Engineer: The target is ribonuclease VapC from Brevundimonas.

Target sequence: MIVTDASALVAILLEEDEATVFAEVLADHNALLSPVGYWEACVRMRNIYGDEGVRRLDLLLQSSGVRMEPITASTTRLASEAERRFGKRTSARLNLGDCFAYALAHERSAPLLYKGDDFSETDVVSAL

Starting nanobody, numbered sequentially along the chain: EVQLVESGGGLVQPGGSLRLSCAASGFTKPVSAMAWFRQAPGKEREGVSGIHSRVGIIYYADSVKGRFTISSDNAKNTVYLQMNSLRPEDTAVYYCARASLVLPDYLSEKWASYWGKGTLVTVSS

Predicted starting complex, target first:
């Protein structure tokens, strides 16, 4: 089981250099997604391709079997601590969605699928 | 071991029909999206049809719409391509692949993996 960040989903849909590797990881694993990550991916895709971008995101999530996990009070406390340790006031510069992706990965002791170095200054394990 | 095995190719006269099968095994996660590609002599490999059985997404290349039908048997992890009204231009080696992405208007071998060895279809008088 893995957790996926919005950055990996967007990379697939924009056909960035990493897209094929990310798509294969999602095809081979059961994946979780934070609702905040879904929201971010929707915003990003709608800004670029309009509602068609969001439709493609939803199809990707369905075809890969990505499950959106509800945010709990526990998840929220973990995301708040992630913001303190790694937020935008720090060198790691995690945004809101990143903190919730980190919190879900930490809560589930699961590796995180993400683009580039977004989480390289954290203790999260990469799904790659 | 991950395997895709095509079968059902052969020689057929123009206007005839063939049914191709692609059986999948050895995947760690149930395969829910499969695609057919073909390569005619001297041409680039092209997408023919793809199916994502969980979501119900189906793709057909314009050149085969109305003549070919893709379907799946999820219990057997098998995908079928029913090819009707065959033309000499359909002569090719047909390959099956796992598809990490299939959309109703887009199929690329960029998203294809675990290719089968191919099955030859020859349409000739």
């Amino acid at each position: 089981m893995i957790v996926t960040d919005a950055s990996a989903l967007v990379a697939i849909l924009l056909e960035e250099d990493e897209a094929t590797v990310f798509a294969e990881v999602l095809a081979d694993h059961n994946a979780l997604l934070s609702p905040v990550g879904y929201w971010e991916a929707c915003v990003r895709m709608r800004n670029i391709y309009g509602d068609e971008g969001v439709r493609r995101l939803d199809l990707l999530l369905q075809s890969s079997g990505v499950r959106m996990e509800p945010i709990t009070a526990s998840t929220t406390r973990l995301a708040s601590e992630a913001e303190r340790r790694f937020g935008k006031r720090t060198s790691a510069r995690l945004n809101l969605g990143d903190c919730f992706a980190y919190a879900l990965a930490h809560e589930r002791s699961a590796p995180l699928l993400y683009k580039g170095d977004d989480f390289s200054e954290t203790d999260v394990v990469s799904a790659l | 071991e991950v395997q895709l095995v095509e079968s059902g190719g052969g020689l057929v006269q123009p206007g005839g029909s063939l049914r191709l099968s692609c059986a999948a095994s050895g995947f760690t996660k149930p395969v829910s999206a499969m695609a057919w590609f073909r390569q005619a002599p001297g041409k680039e490999r092209e997408g023919v049809s793809g199916i994502h059985s969980r979501v119900g997404i189906i793709y057909y290349a314009d050149s085969v719409k109305g003549r070919f039908t893709i379907s799946s048997d999820n219990a057997k992890n098998t995908v079928y391509l029913q090819m009707n009204s065959l033309r000499p231009e359909d002569t090719a080696v047909y390959y099956c692949a796992r598809a990490s992405l299939v959309l109703p208007d887009y199929l690329s071998e960029k998203w294809a993996s675990y290719w089968g060895k191919g099955t030859l279809v020859t349409v000739s008088s």

All structures and binding effects here are computed predictions, with nothing measured.

What does R54K/L101I/L103P do? The binder's Arg54 grazes the target's Gln62, Ser64 and Gly65, Leu101 grazes Leu60, and Leu103 rests on Arg56 and Leu59.

Analyst: It scores about level with the start, which remains the template. The binder repositions: Lys54 hydrogen-bonds to the target backbone, Ile101 meets Ala23, Leu26, Ala27 and Ser64, and Pro103 meets Leu59 and Leu60. Lost packing at the binder's His52 and Ser100 may offset these gains.

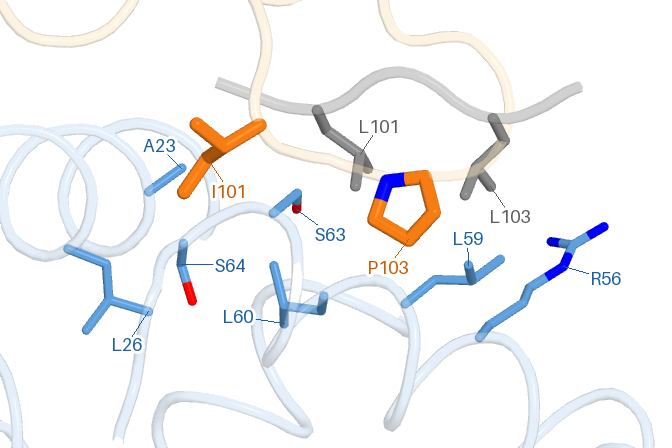
L101I and L103P near the target's Ala23, Leu26, Leu59 and Leu60, with old side chains gray, new ones orange and target residues blue. The close-ups each come from a single predicted structure, whose polar contacts are dashed; the text goes by what most predictions agree on, which may be fewer bonds.

Engineer: What about T28I? In CDR1, Thr28 only brushes the target's Asp28.

Analyst: It is predicted to be harmless but no help, so the template stays. Isoleucine brushes Asp28 too, and probably finds no hydrophobic surface to bury.

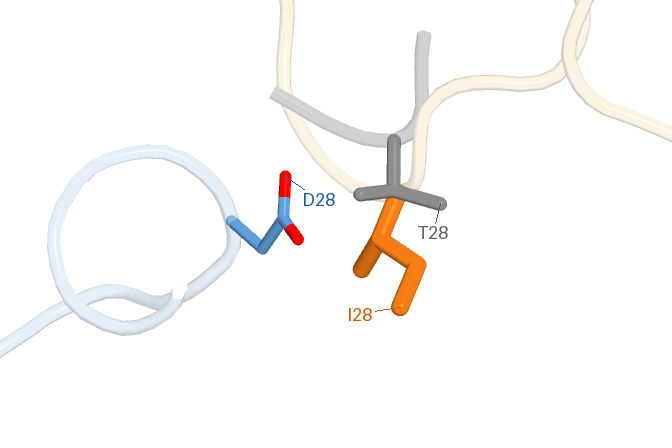
T28I beside the target's Asp28.

Engineer: And V55L/K110H/W111H? Val55 contacts the target's Gln62, Lys110 forms a salt bridge with Glu15 and touches Thr20, and Trp111 covers Ile12, Glu15, Ala19, Thr20 and Ala23.

Analyst: This is expected to hurt badly, and no reliable binding arrangement emerges. Histidine is mostly uncharged and smaller than tryptophan, so the salt bridge and broad packing may both suffer, though no single mutation can be blamed.

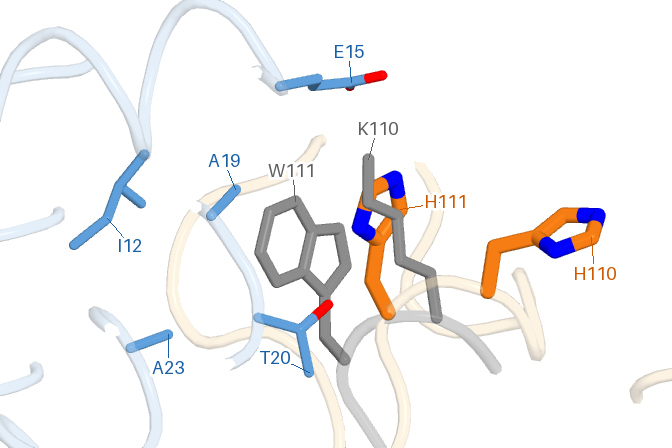
W111H and K110H with the target's Ile12, Glu15, Ala19, Thr20 and Ala23.

Engineer: How does L103F fare? This CDR3 leucine lies against the target's Arg56 and Leu59.

Analyst: It scores above the template and replaces it. Phe103 contacts the target's Leu59 and Leu60, plausibly good partners for a nonpolar ring. Its neighbors also engage: Leu101 reaches Ala23, Pro104 reaches Leu59, and the Val102 backbone hydrogen-bonds to Ser63.

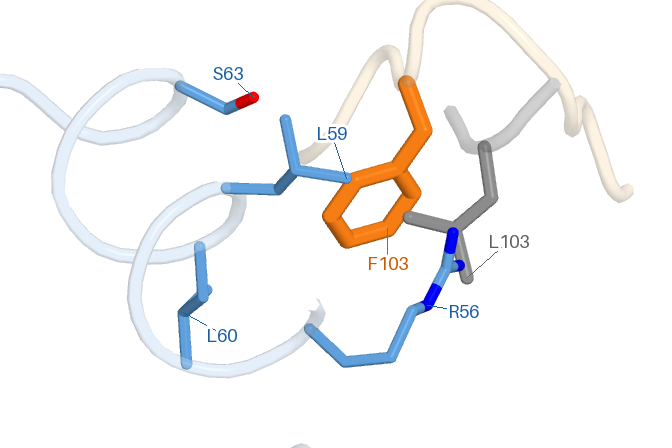
L103F with the target's Arg56, Leu59, Leu60 and Ser63.

Engineer: With Phe103 in place, what about T28K/K110R/W111Y? Thr28 has no consistent partner, Lys110 pairs with the target's Glu15 and touches Thr20, and Trp111 covers Ile12, Ala19, Thr20 and Ala23.

Analyst: The predicted effect is strongly negative. The binder moves, and Lys28 makes only glancing contact. Arg110 keeps the salt bridge, but Tyr111 loses Ile12 and Ala23, and Ser100 loses Ala23 and Glu24. Reduced packing along that stretch of the target may contribute.

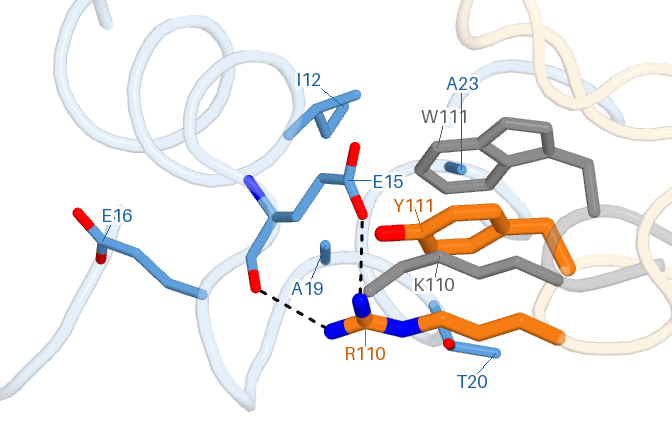
W111Y and K110R with the target's Ile12, Glu15, Ala19, Thr20 and Ala23.

Engineer: And T28K/S100V/F103L? Thr28 is still unengaged, Ser100 touches the target's Ala23 and Glu24, and Phe103 sits on Leu59 and Leu60.

Analyst: This is expected to enhance affinity greatly and becomes the template. In a shifted arrangement, Val100 contacts Ala23, Leu60 and Ser64, and its backbone bonds to Ser63. Leu103 returns to Arg56, Lys28 skims Asp28, and the binder's Lys29 gains backbone bonds to Leu26 and His29. Valine plausibly suits this largely nonpolar patch better than serine, but the mutations share the credit.

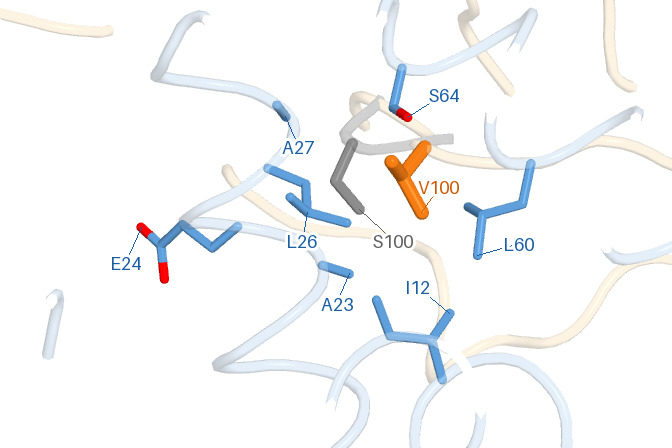
S100V among the target's Ala23, Leu26, Ala27, Leu60 and Ser64.

Engineer: What happens with H52Y/S108N/S113R? His52 bonds to the backbone of the target's Ser63, Ser108 bonds to Glu15, and Ser113 touches Glu24.

Analyst: The variant scores far below the template. Tyr52 touches Ser63 without the hydrogen bond, Asn108 disengages, and Arg113 merely grazes Thr20, forming no salt bridge with Glu24. The larger side chains may not fit the original bonding geometry.

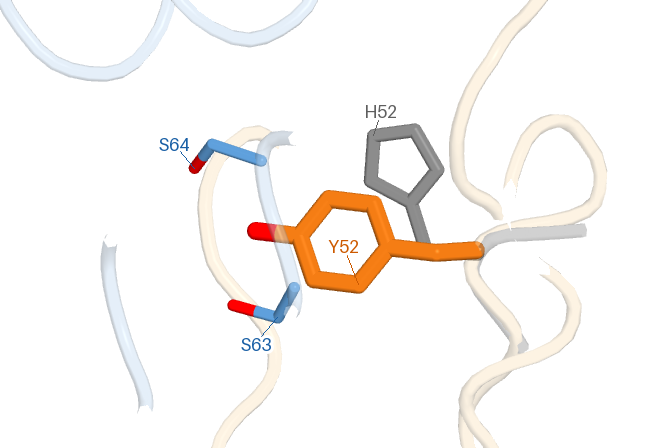
H52Y near the target's Ser63 and Ser64, with the old binder overlaid on the new pose.

Engineer: And K29S/S32T/K110N? Lys29 bonds to the target backbone at Leu26, His29 and Ser64, Ser32 at Ser63, and Lys110 at Glu15 and Glu16.

Analyst: It is predicted to be very harmful. Ser29 and Thr32 keep only faint contacts, while Asn110 bonds to Glu15 but loses the backbone links. The shorter replacements probably cannot reach the carbonyl oxygens that the lysines do.

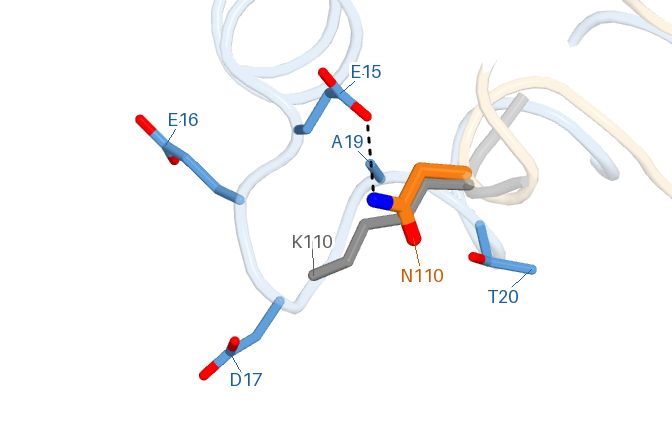
K110N with the target's Glu15, Glu16, Ala19 and Thr20.

Engineer: What about L101I/L103V/Y114P? Leu101 lies on the target's Leu59 and Leu60, Leu103 on Arg56, and Tyr114 hydrogen-bonds to Glu24 and Asp28.

Analyst: The predicted effect is negative. Ile101 keeps both leucines and Val103 moves to Leu59, but Pro114 loses contact. Proline has no donor for those acids, a plausible cost. The binder's Asp105 also approaches the target's like-charged Glu52.

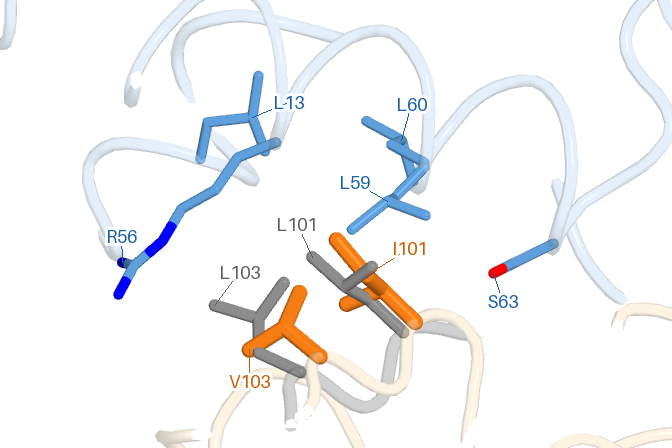
L101I and L103V with the target's Arg56, Leu59 and Leu60.

Engineer: How about K29G/L103W/S113T? Lys29 has its backbone bonds and lies along the target's Ala27, Asp28 and His29. Leu103 touches Arg56, and Ser113 touches Glu24.

Analyst: It is expected to reduce affinity. The binder shifts and Gly29 detaches, while Thr113 keeps Glu24. Trp103 spreads over Leu13, Arg56 and Leu59, and Asp105 gains a salt bridge to Arg56, but these apparently cannot make up for losses such as the lysine's bonds.

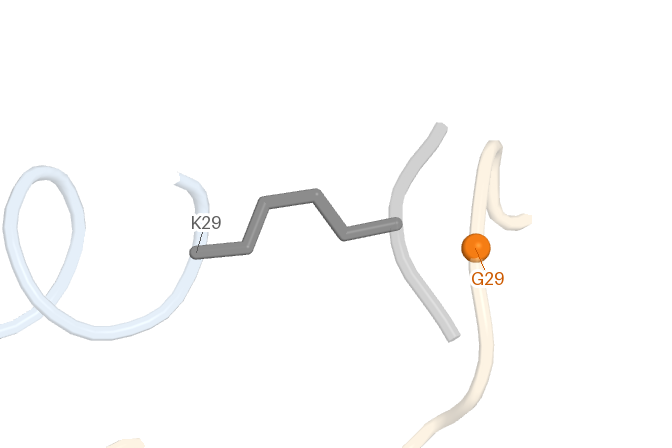
K29G, with the old binder overlaid on the new pose and no target residue near enough to draw.

Engineer: What does K110R do alone? Lys110 bonds to the backbone of the target's Glu15 and Glu16, and contacts Ala19 and Thr20.

Analyst: It scores below the template. Arginine keeps those contacts and adds a salt bridge to Asp17, so the contacts do not explain the drop. Positive charge alone seems insufficient here.

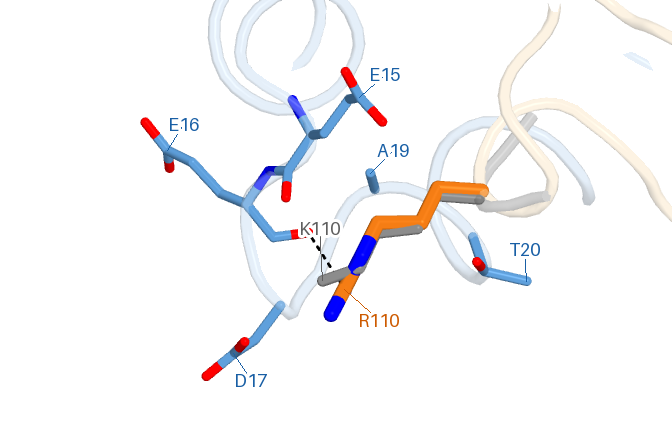
K110R with the target's Glu15, Glu16, Asp17, Ala19 and Thr20.

Engineer: And H52D/W111F/S113G? His52 bonds to the backbone of the target's Ser63, Trp111 bonds to the Ile12 backbone and touches Glu15, and Ser113 touches Glu24.

Analyst: This is predicted to be helpful and becomes the template. Asp52 hydrogen-bonds to Ser63, Phe111 rests against Ile12 and Glu15, and Gly113 makes only light contact. The binder's Phe27 and Lys28 also engage Asp28. A carboxylate suits a serine hydroxyl and a phenyl ring suits isoleucine, but their separate contributions are unknown.

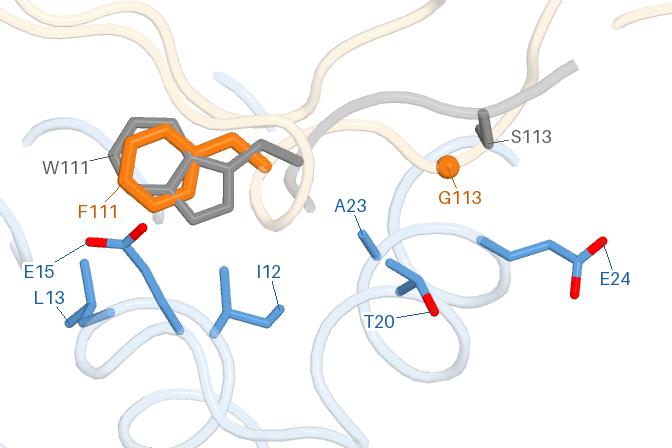
W111F and S113G with the target's Ile12, Glu15, Thr20, Ala23 and Glu24.

Engineer: What follows from I57A/S108R/K110L? Ile57 touches the target's Leu59, Ser108 bonds to Glu15, and Lys110 bonds to the Glu16 backbone while touching Glu15 and Ala19.

Analyst: It is expected to hurt considerably. Ala57 loses Leu59, and Leu110, which has no side-chain donor, ends up at Ala23 and Glu24. Arg108 forms a salt bridge with Glu15, but that seems outweighed, especially as the binder's Phe27 and Lys28 let go of Asp28.

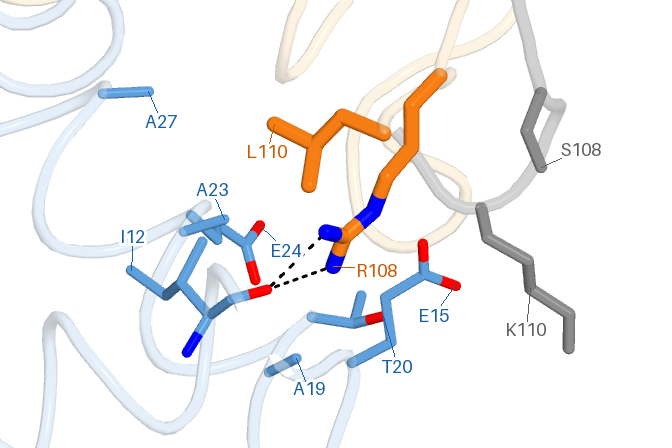
K110L and S108R with the target's Ile12, Glu15, Ala23 and Glu24, with the old binder overlaid on the new pose.

Engineer: And K29H/V100L/K110H? Lys29 bonds to the target backbone at Leu26, His29 and Ser64, Val100 nestles among Ala23, Leu26, Ala27 and Leu60, and Lys110 bonds to the Glu16 backbone.

Analyst: The predicted effect is negative. Leu100 keeps valine's partners and adds Ser64. However, the histidine at 29 retains only the bond to the target's His29, and His110 loses the Glu16 bond. Those missing lysine bonds are the likelier cause.

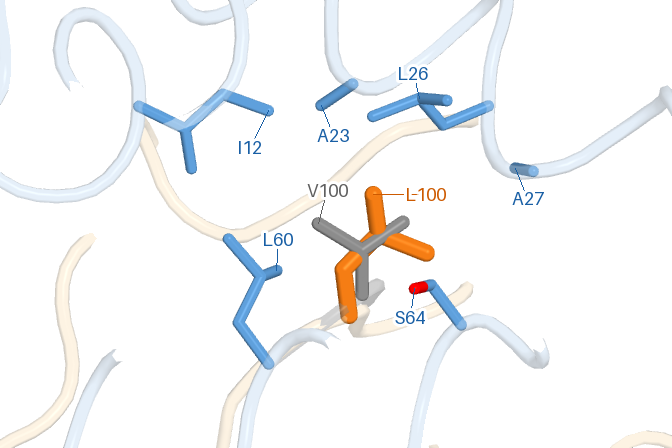
V100L among the target's Ala23, Leu26, Ala27, Leu60 and Ser64.

Engineer: What about S32R/R98H/K110S? Ser32, Arg98 and Lys110 bond to the target backbone at Ser63, Ala27 and Glu16, respectively.

Analyst: This variant scores below the template. Arg32 disengages, His98 only touches Ala27, and Ser110 only touches Glu15. Each backbone bond disappears, suggesting that side-chain reach matters as much as polarity.

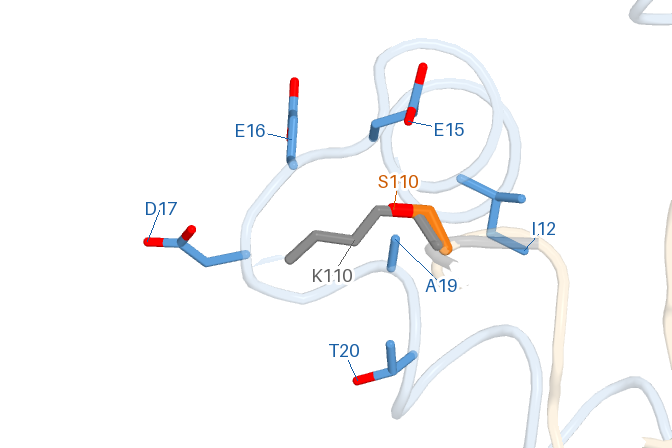
K110S with the target's Glu15, Glu16 and Ala19.

Engineer: How does D52N/R98K/K110R compare? Asp52 bonds to the target's Ser63, Arg98 to the Ala27 backbone, and Lys110 to the Glu16 backbone.

Analyst: It is expected to reduce affinity sharply. The binder reorients, Asn52 hardly reaches Ser63, and Lys98 loses contact, although Arg110 bonds to Glu15, Glu16 and Thr20. Arginine at 110 already scores lower alone, and the lost bonds at 52 and 98 may add to that.

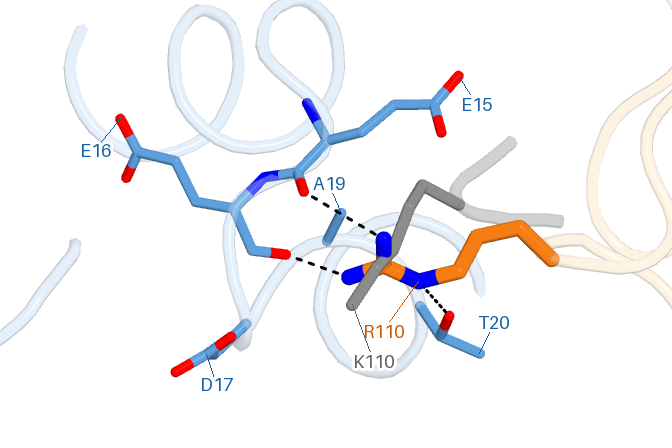
K110R with the target's Glu15, Glu16 and Thr20.

Engineer: And R54H? In CDR2, Arg54 bonds to the backbone of the target's Gln62.

Analyst: The predicted effect is neutral, and the template stays. His54 has no lasting contact, which suggests the original bond contributes little.

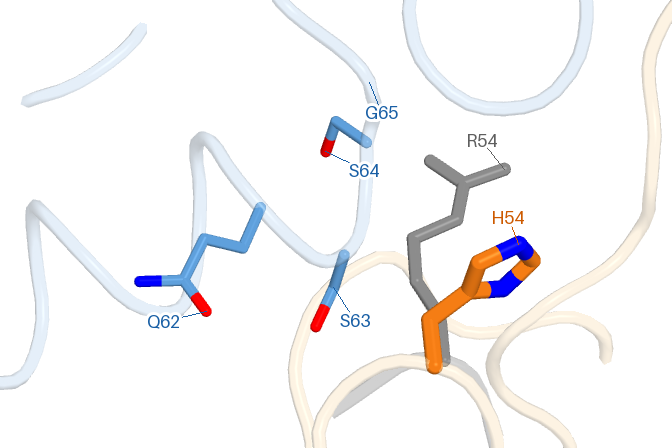
R54H near the target's Gln62, Ser63, Ser64 and Gly65.

Engineer: What about K29R/V55A/F111L? Lys29 bonds to the target backbone at Leu26, His29 and Ser64, Val55 touches Gln62, and Phe111 rests on Ile12 and Glu15.

Analyst: It scores far below the template. Arg29 keeps those bonds and adds others to Ala27 and Asn30, but the binder's Phe27 and Lys28 lose Asp28. Ala55 only skims Gln62, and Leu111 keeps just Ile12. The lost packing may outweigh the added bonds.

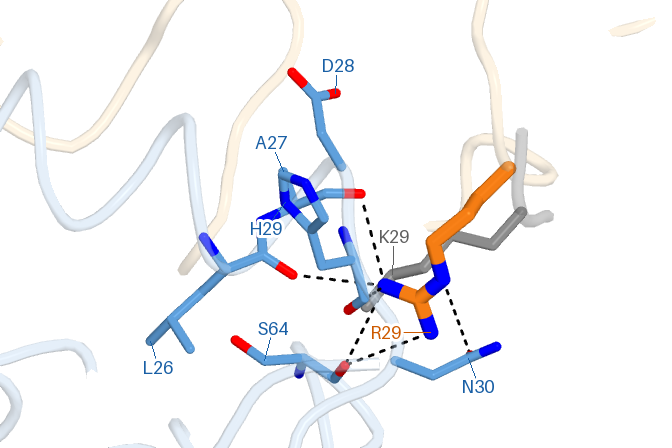
K29R with the target's Leu26, Ala27, Asp28, His29, Asn30 and Ser64.

Engineer: Which design is best overall?

Analyst: The one carrying T28K/H52D/S100V/W111F/S113G, with position 103 back to leucine. It scores far above the start, and its predicted interface is confident.

Its sequence is: EVQLVESGGGLVQPGGSLRLSCAASGFKKPVSAMAWFRQAPGKEREGVSGIDSRVGIIYYADSVKGRFTISSDNAKNTVYLQMNSLRPEDTAVYYCARAVLVLPDYLSEKFAGYWGKGTLVTVSS

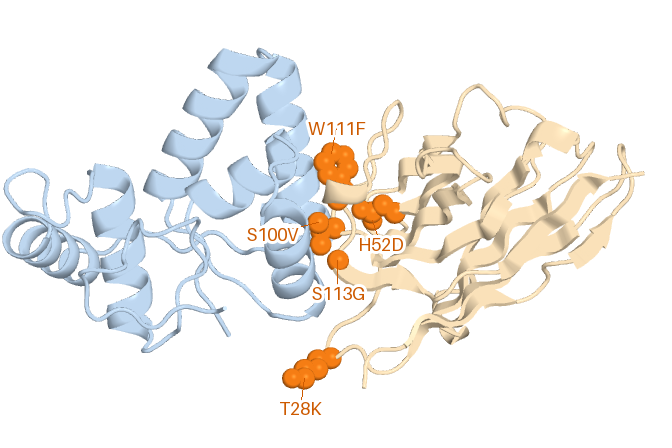
The whole final complex, with the target pale blue, the binder pale orange and side chains that differ from the start as orange spheres.

Engineer: What does this target want from a binder?

Analyst: The predictions favor a nonpolar center ringed by well-placed hydrogen bonds. The binder's Val100, Leu101 and Ile57 together cover the target's Ala23, Leu26, Ala27, Leu59 and Leu60. Position 103 works with leucine or phenylalanine, depending on its neighbors, and phenylalanine at 111 suits Ile12.

Around them, the binder's Lys29, Ser32, Arg98 and Lys110 bond to the target backbone. Asp52 pairs with the target's Ser63, Tyr106 and Ser108 with Glu15, and Tyr114 lies against Glu24 and Ala27. Positions 28 and 54 look more tolerant.

The predictions disfavor replacing Lys110, even with arginine. Variants that replace Lys29 or Arg98, put histidine, tyrosine or leucine at 111, or trim 55 or 57 to alanine also score lower, though always alongside other mutations. Avoid trading established backbone bonds or packing for extra salt bridges, which do not by themselves improve predicted affinity here.